User: The target is an mRNA interferase from Spirochaetales.

Target sequence: MMNGEIWWIDFQEPRGSAPAFVRPGIIVQNDELNNSEINTTIVIPITTNCRLADYKGNVFLDKSETKLLKDSVALCTQITTVDKQALLERNSRMSKNSLNEVYQEVFWSLGN

Starting nanobody: EVQLVESGGGLVQAGGSLRLSCVASGIAIIGHPLAWYRQPPGNERDWVATILGDWKSYADSVKGRFTVSRDNAKNTLYLQMNSLEPEDTATYYCWDPELEIWGQGTLVTVSS

In silico complex, binder last:
Amino acid sequence: MMNGEIWWIDFQEPRGSAPAFVRPGIIVQNDELNNSEINTTIVIPITTNCRLADYKGNVFLDKSETKLLKDSVALCTQITTVDKQALLERNSRMSKNSLNEVYQEVFWSLGN
Amino acid sequence: EVQLVESGGGLVQAGGSLRLSCVASGIAIIGHPLAWYRQPPGNERDWVATILGDWKSYADSVKGRFTVSRDNAKNTLYLQMNSLEPEDTATYYCWDPELEIWGQGTLVTVSS
């Protein structure tokens, strides 16, 4: 996997035998770390709840950009570390322009 | 229009087997996550299994007894249920987490 790719990810819920919570996410970890022996990567979750696009820290994603079946929202305030084994299937790769918008909201979310 | 239609439910004795089908129309299921849920009488819907590509995951209560599979040529998701128990009695639903649509359900009744 590479920075800027959208993957289907197993976001396990906090409960022990909880159901698989399969949702898309954007890989935002640096590729030097992605290609290293580190077992984890950093992702931005994607949701189809498009009401969330109205909040600062979230980025609307057009389905033509994501190649997902619905318009969606990147939850840039919910930066998440996942095990690399939780990455199930690559969906697509974001354009540089869309990815830069995500980065700007992530950077803002981190206090900058 | 995308539709999911379940079939194959019925009455079966404990220890028996059933195979459920979920036929998708308006969308190809290849590369696309699909799940089975069930709703026992008077209870909430519980997750049963998810399939994405070759990846499969099961609820602990059905591991080793149920198998999820698909036939891409028939655009059909299957749930093979073996060693059925009365606690497996429920209406079984097909769920598309990307489109957020449910099928109408198929009733499975397991008698002792």

All structures and binding changes here are computed predictions, not measurements.

The first substitution is L52V in the binder's CDR2, numbering sequentially along each chain. The starting design has no reliable pose, so L52's contacts are unknown. Should L52V be avoided?

Reply: Not necessarily; it is predicted to be neutral. The shorter hydrophobic side chain leaves the pose uncertain, and the starting design remains the baseline.

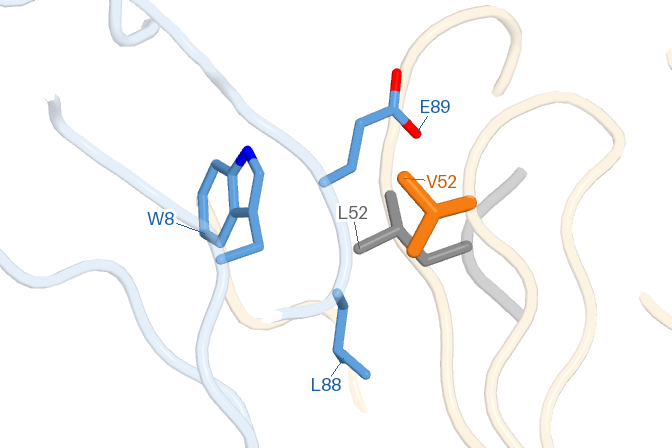
L52V near target W8, L88 and E89, with the old side chain gray, the new one orange and target residues blue. Here and below, any dashes link polar atoms that lie close in one sampled model; the discussion ignores those that don't recur across predictions.

User: P33E puts an acid in CDR1, where the proline has no known partner. Is this variant predicted to bind more strongly?

Reply: No, it appears to bind more weakly. Losing proline may loosen the loop, but there is no dependable pose to check.

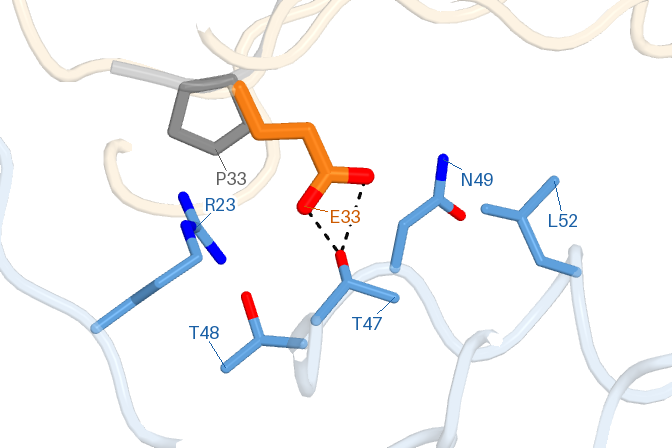
P33E near target R23, T48 and N49, with the old binder laid onto the new pose.

User: L99Y makes a CDR3 leucine, also of unknown contacts, aromatic. Is this variant a worse predicted binder than the baseline?

Reply: Yes, it is predicted to be worse. Its placement stays unresolved, so contacts cannot explain why.

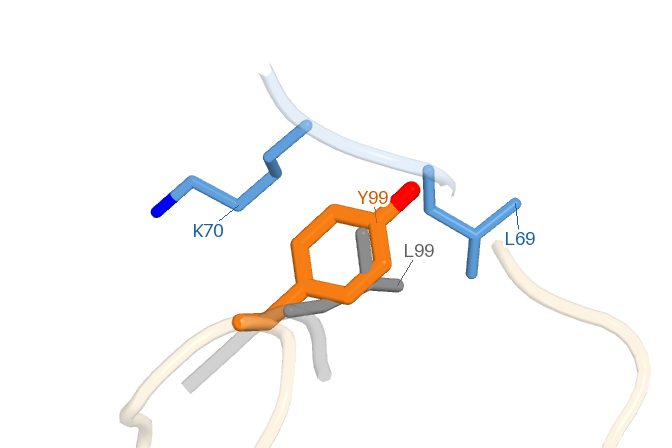
L99Y beside target L69 and K70.

User: P33G removes the CDR1 proline's ring altogether. Is this variant modelled to bind more tightly?

Reply: No, less tightly in the model, again without a settled pose. Both glycine and glutamate fall short, hinting that proline's rigidity or shape matters.

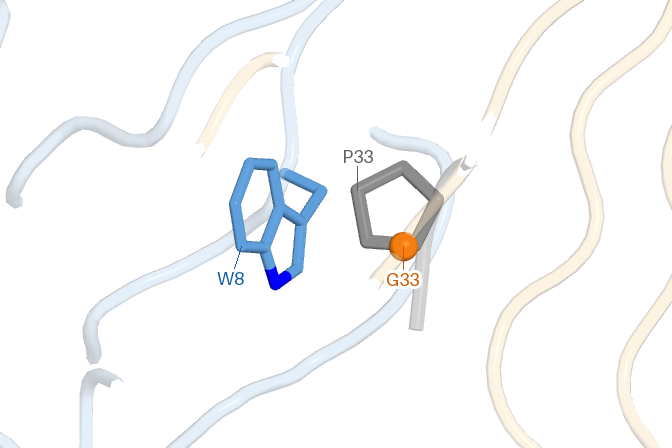
P33G beside target W8.

User: Assume G31K in CDR1 and G53S and S57K in CDR2 are introduced, all at positions without known contacts. Is binding predicted to drop?

Reply: No, it is predicted to rise, and a credible pose emerges. Binder K57 forms a salt bridge with target D10, while S53 hydrogen-bonds to target E89 and K31 grazes it. Positive charges and a hydroxyl plausibly suit these acids, though no single substitution can be credited. All three enter the baseline.

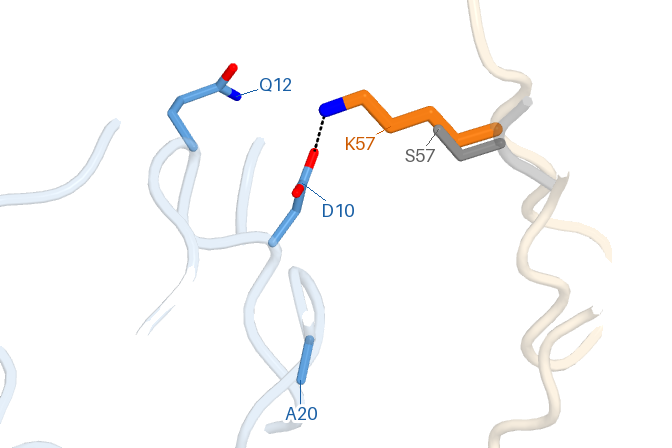
S57K with target D10, Q12 and A20.

User: In CDR3, L99 rests against target L69 and K70, and E100 hydrogen-bonds to target T48. What do L99R and E100D do to the complex's predicted strength?

Reply: They weaken it greatly in the model, and the pose becomes uncertain. Arginine may be repelled by target K70, and aspartate may be too short to reach T48.

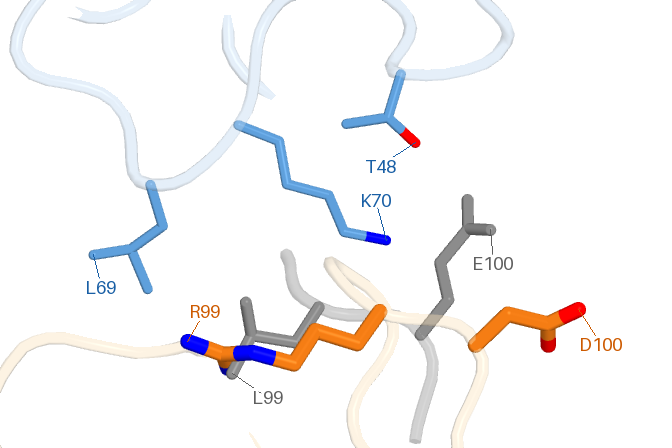
L99R and E100D with target T48, L69 and K70.

User: Binder K31 brushes target E89, and S53 hydrogen-bonds to it. Should K31S with S53G be avoided?

Reply: Yes, predicted binding drops. S31 has no consistent partner, and G53 only skims target E89. Removing both a charge and a hydroxyl beside that acid probably explains the loss.

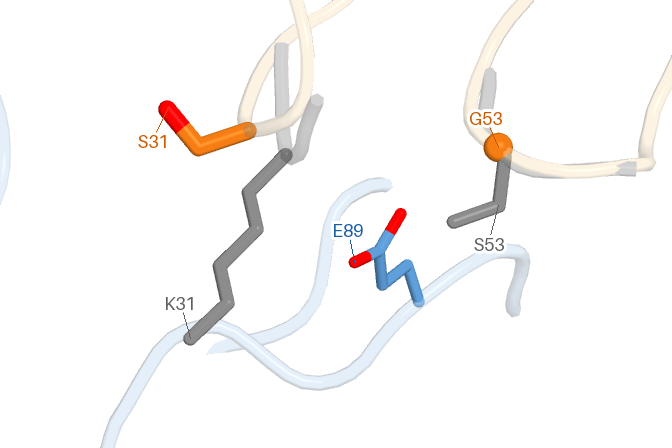
S53G and K31S beside target E89.

User: Binder P33 lies against target W8. E98 contacts target W8 and L69 and hydrogen-bonds to the latter's backbone, while E100 bonds to target T48. Is the P33L, E98K, E100K variant predicted to bind more strongly?

Reply: No, it appears to bind far more weakly, with no trustworthy pose. Lysines cannot accept hydrogen bonds as glutamates do and may repel target K70. Losing proline could add to the cost.

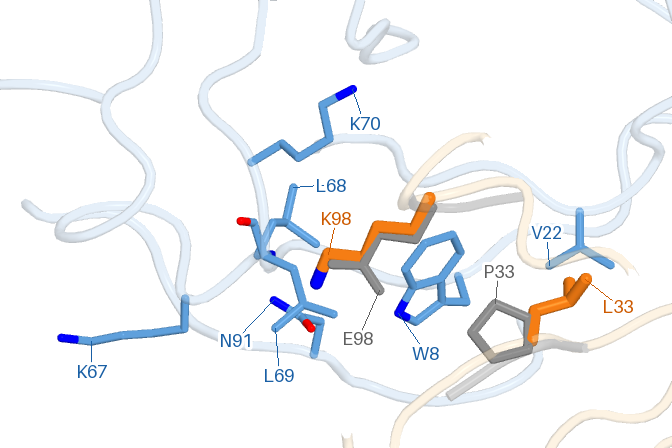
E98K and P33L near target W8, L69 and K70, with the variant laid onto the baseline's pose.

User: W55 in CDR2 covers target D10, V22 and L88, while binder P33 and E98 meet target W8. Is the P33E, W55H, E98D variant expected to be worse than the baseline?

Reply: Yes, predicted binding is much worse, and the binder cannot be placed reliably. Histidine offers less packing surface and aspartate less reach toward target L69, though either effect is entangled with the proline's removal.

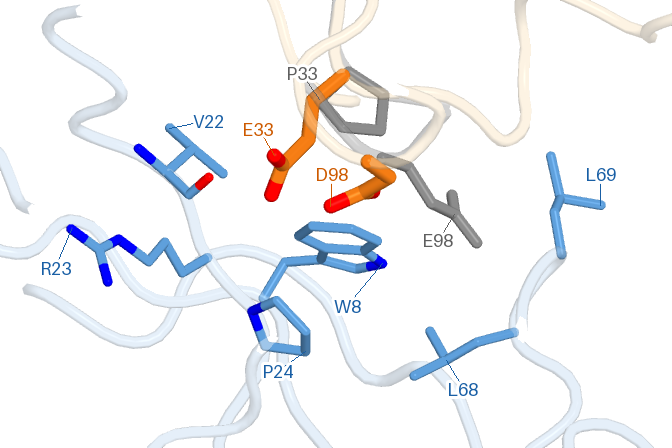
E98D and P33E near target W8, V22 and L69, with the variant laid onto the baseline's pose.

User: P33H changes only the proline against target W8. Is this variant computed to bind more tightly?

Reply: No, far less tightly by prediction, and the pose is lost. This isolates position 33, where a compact, rigid ring probably both fits the tryptophan and shapes CDR1.

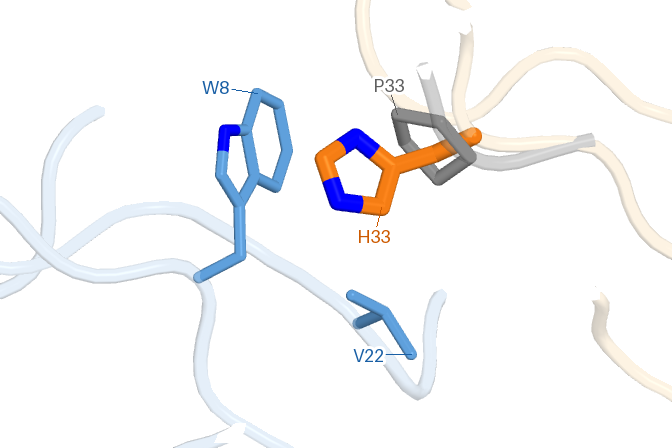
P33H with target W8 and V22.

User: Assume S53K and W55R replace the serine bonded to target E89 and the tryptophan over target D10, V22 and L88. Is binding predicted to drop?

Reply: Yes, it is predicted to drop, leaving no clear pose. Extra positive charge near the acids apparently cannot replace aromatic packing, or lysine may be too bulky at position 53.

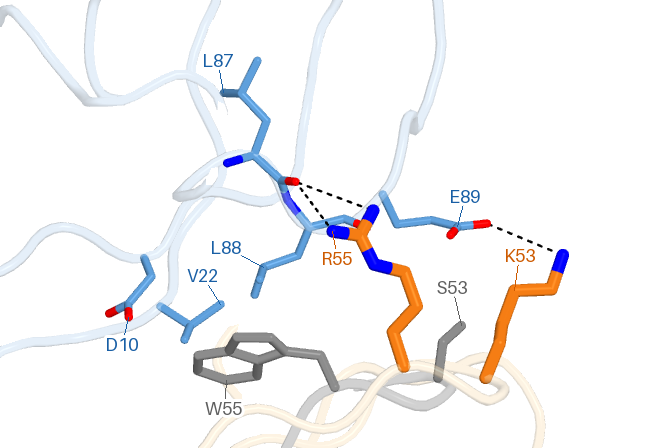
W55R and S53K with target D10, V22, L88 and E89.

User: H32 in CDR1 leans on target L69, and binder L52 on target W8, L88 and E89. What do H32K and L52V do to the modelled complex?

Reply: They are predicted to strengthen it, and both join the baseline. K32 only brushes target L69, V52 sits against target V22 and L88, and binder S53 now packs against E89. The smaller valine may let CDR2 settle closer. L52V alone is neutral in the starting design, however, so the gain could come from either substitution or both.

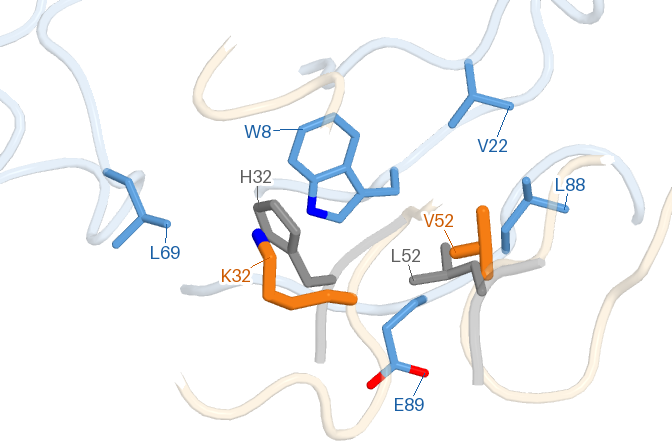
L52V and H32K with target W8, V22, L69, L88 and E89.

User: P97 in CDR3 makes no lasting contact with the target. Should P97I be avoided?

Reply: No, it boosts predicted binding and is carried forward. I97 lightly touches target W8, V22 and R23, although binder K57 loses its salt bridge to D10. Isoleucine may extend the hydrophobic contact or free the backbone; such faint contacts hardly settle it.

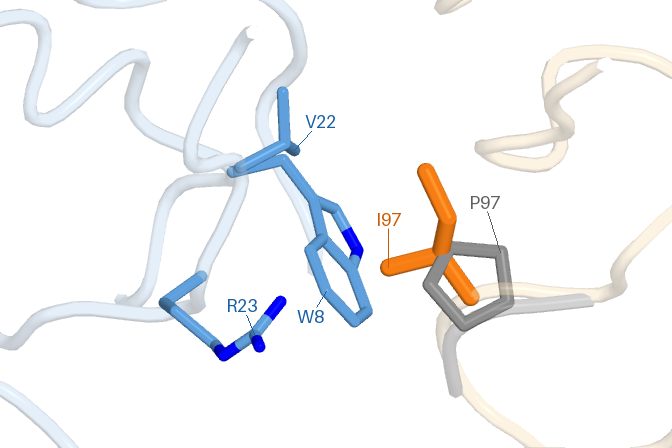
P97I with target W8, V22 and R23.

User: Binder P33 meets target W8, and T50 in CDR2 meets target A20. Is the P33E, T50V variant predicted to bind more strongly?

Reply: No, it appears to bind more weakly. E33 packs against and hydrogen-bonds to target W8, and V50 shifts to target P19. Binder K57 regains its bridge and E98 adds contact with target L68, but K31 loses the salt bridge it makes with target E89 in the baseline. The added contacts may not repay that loss and the proline's.

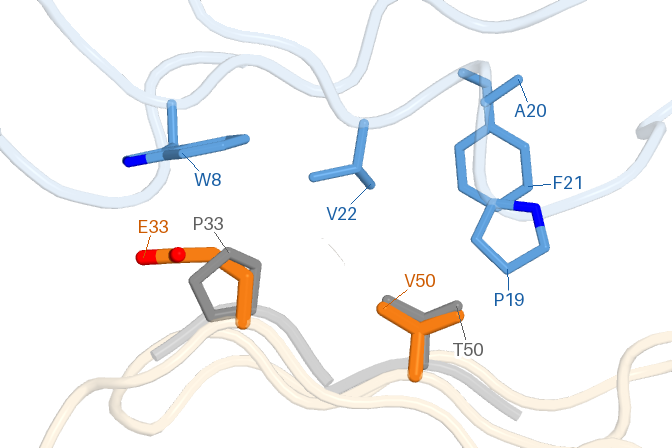
P33E and T50V with target W8, P19 and A20.

User: Binder K57 skims target D10 and Q12, while E100 hydrogen-bonds to target T48 and pairs with K70's charge. Is the K57Y, E100D variant a worse predicted binder than the baseline?

Reply: Yes, it is predicted to be far worse. D100 keeps only a glancing contact with target K70, probably because it is too short. Y57 lies against target L88, and binder W55 trades its packing on D10 and V22 for a hydrogen bond to L88's backbone. Either loop could be responsible.

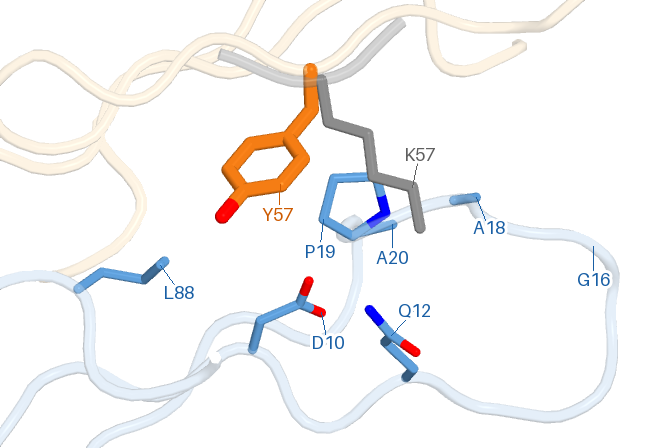
K57Y with target D10, Q12 and L88.

User: Binder T50 contacts target A20, S53 contacts target E89, and I97 grazes target W8, V22 and R23. Is the T50P, S53A, I97L variant expected to bind more tightly?

Reply: No, about as tightly in the model, so the baseline stands. P50, A53 and L97 pack against target F21, E89 and V22 respectively. Binder K57 recovers its bridge to D10, and E100 gains packing on T48. The serine hydroxyl seems dispensable here, although gains and losses could be cancelling.

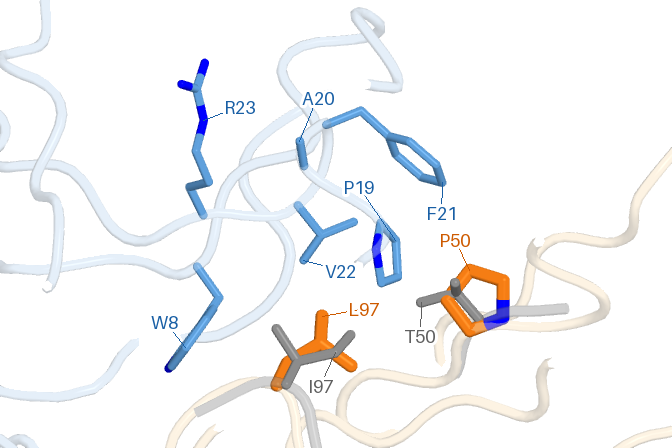
I97L and T50P with target W8, A20, F21 and V22.

User: Assume K57T, I97A and E100R are introduced. Binder K57 and I97 touch the target only lightly, whereas E100 holds target T48 and K70. Is binding predicted to drop?

Reply: Yes, it is predicted to drop sharply, with no convincing pose. Reversing the charge facing target K70 is a likely cause, though trimming the other two side chains may contribute.

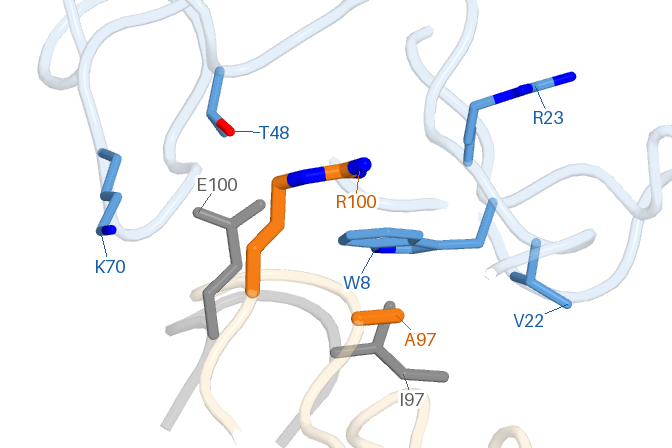
E100R and I97A with target W8, V22, T48 and K70.

User: Which design is best overall, and what does this target want?

Reply: The best carries G31K, H32K, L52V, G53S, S57K and P97I. It is predicted to bind far better than the start, with a confidently modelled interface.

Final sequence: EVQLVESGGGLVQAGGSLRLSCVASGIAIIKKPLAWYRQPPGNERDWVATIVSDWKKYADSVKGRFTVSRDNAKNTLYLQMNSLEPEDTATYYCWDIELEIWGQGTLVTVSS

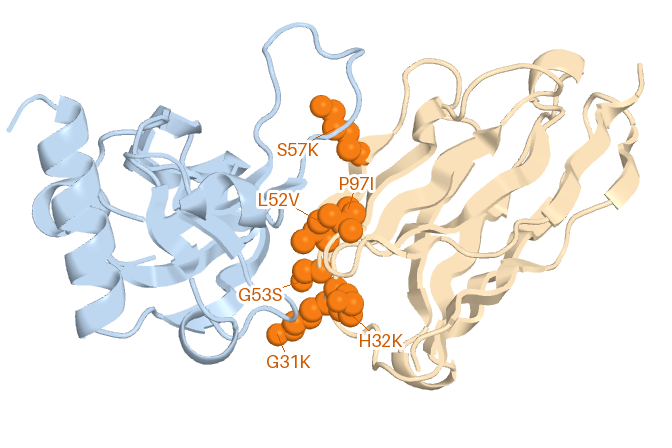
The final complex, with the target pale blue, the binder pale orange and substituted side chains as orange spheres.

The predictions favor a hydrophobic center: a rigid proline at binder position 33 against target W8, a compact V52 and a broad aromatic W55 over target V22 and L88, and L99 against target L69. An aliphatic residue such as isoleucine suits position 97, while framework W47 and CDR2's T50 cover the target loop around A20.

Around that center, they favor complementary polar groups. Binder K31 pairs with target E89, with a small residue at position 53 alongside. Glutamate at 98 reaches the backbone of target L69, and glutamate at 100 reaches target T48 and K70. The salt bridge from binder K57 to D10 appears optional.

The clearest thing to avoid is replacing P33. The predictions also disfavor variants that shorten those glutamates, reverse their charge or replace W55, although that evidence comes only from combined substitutions.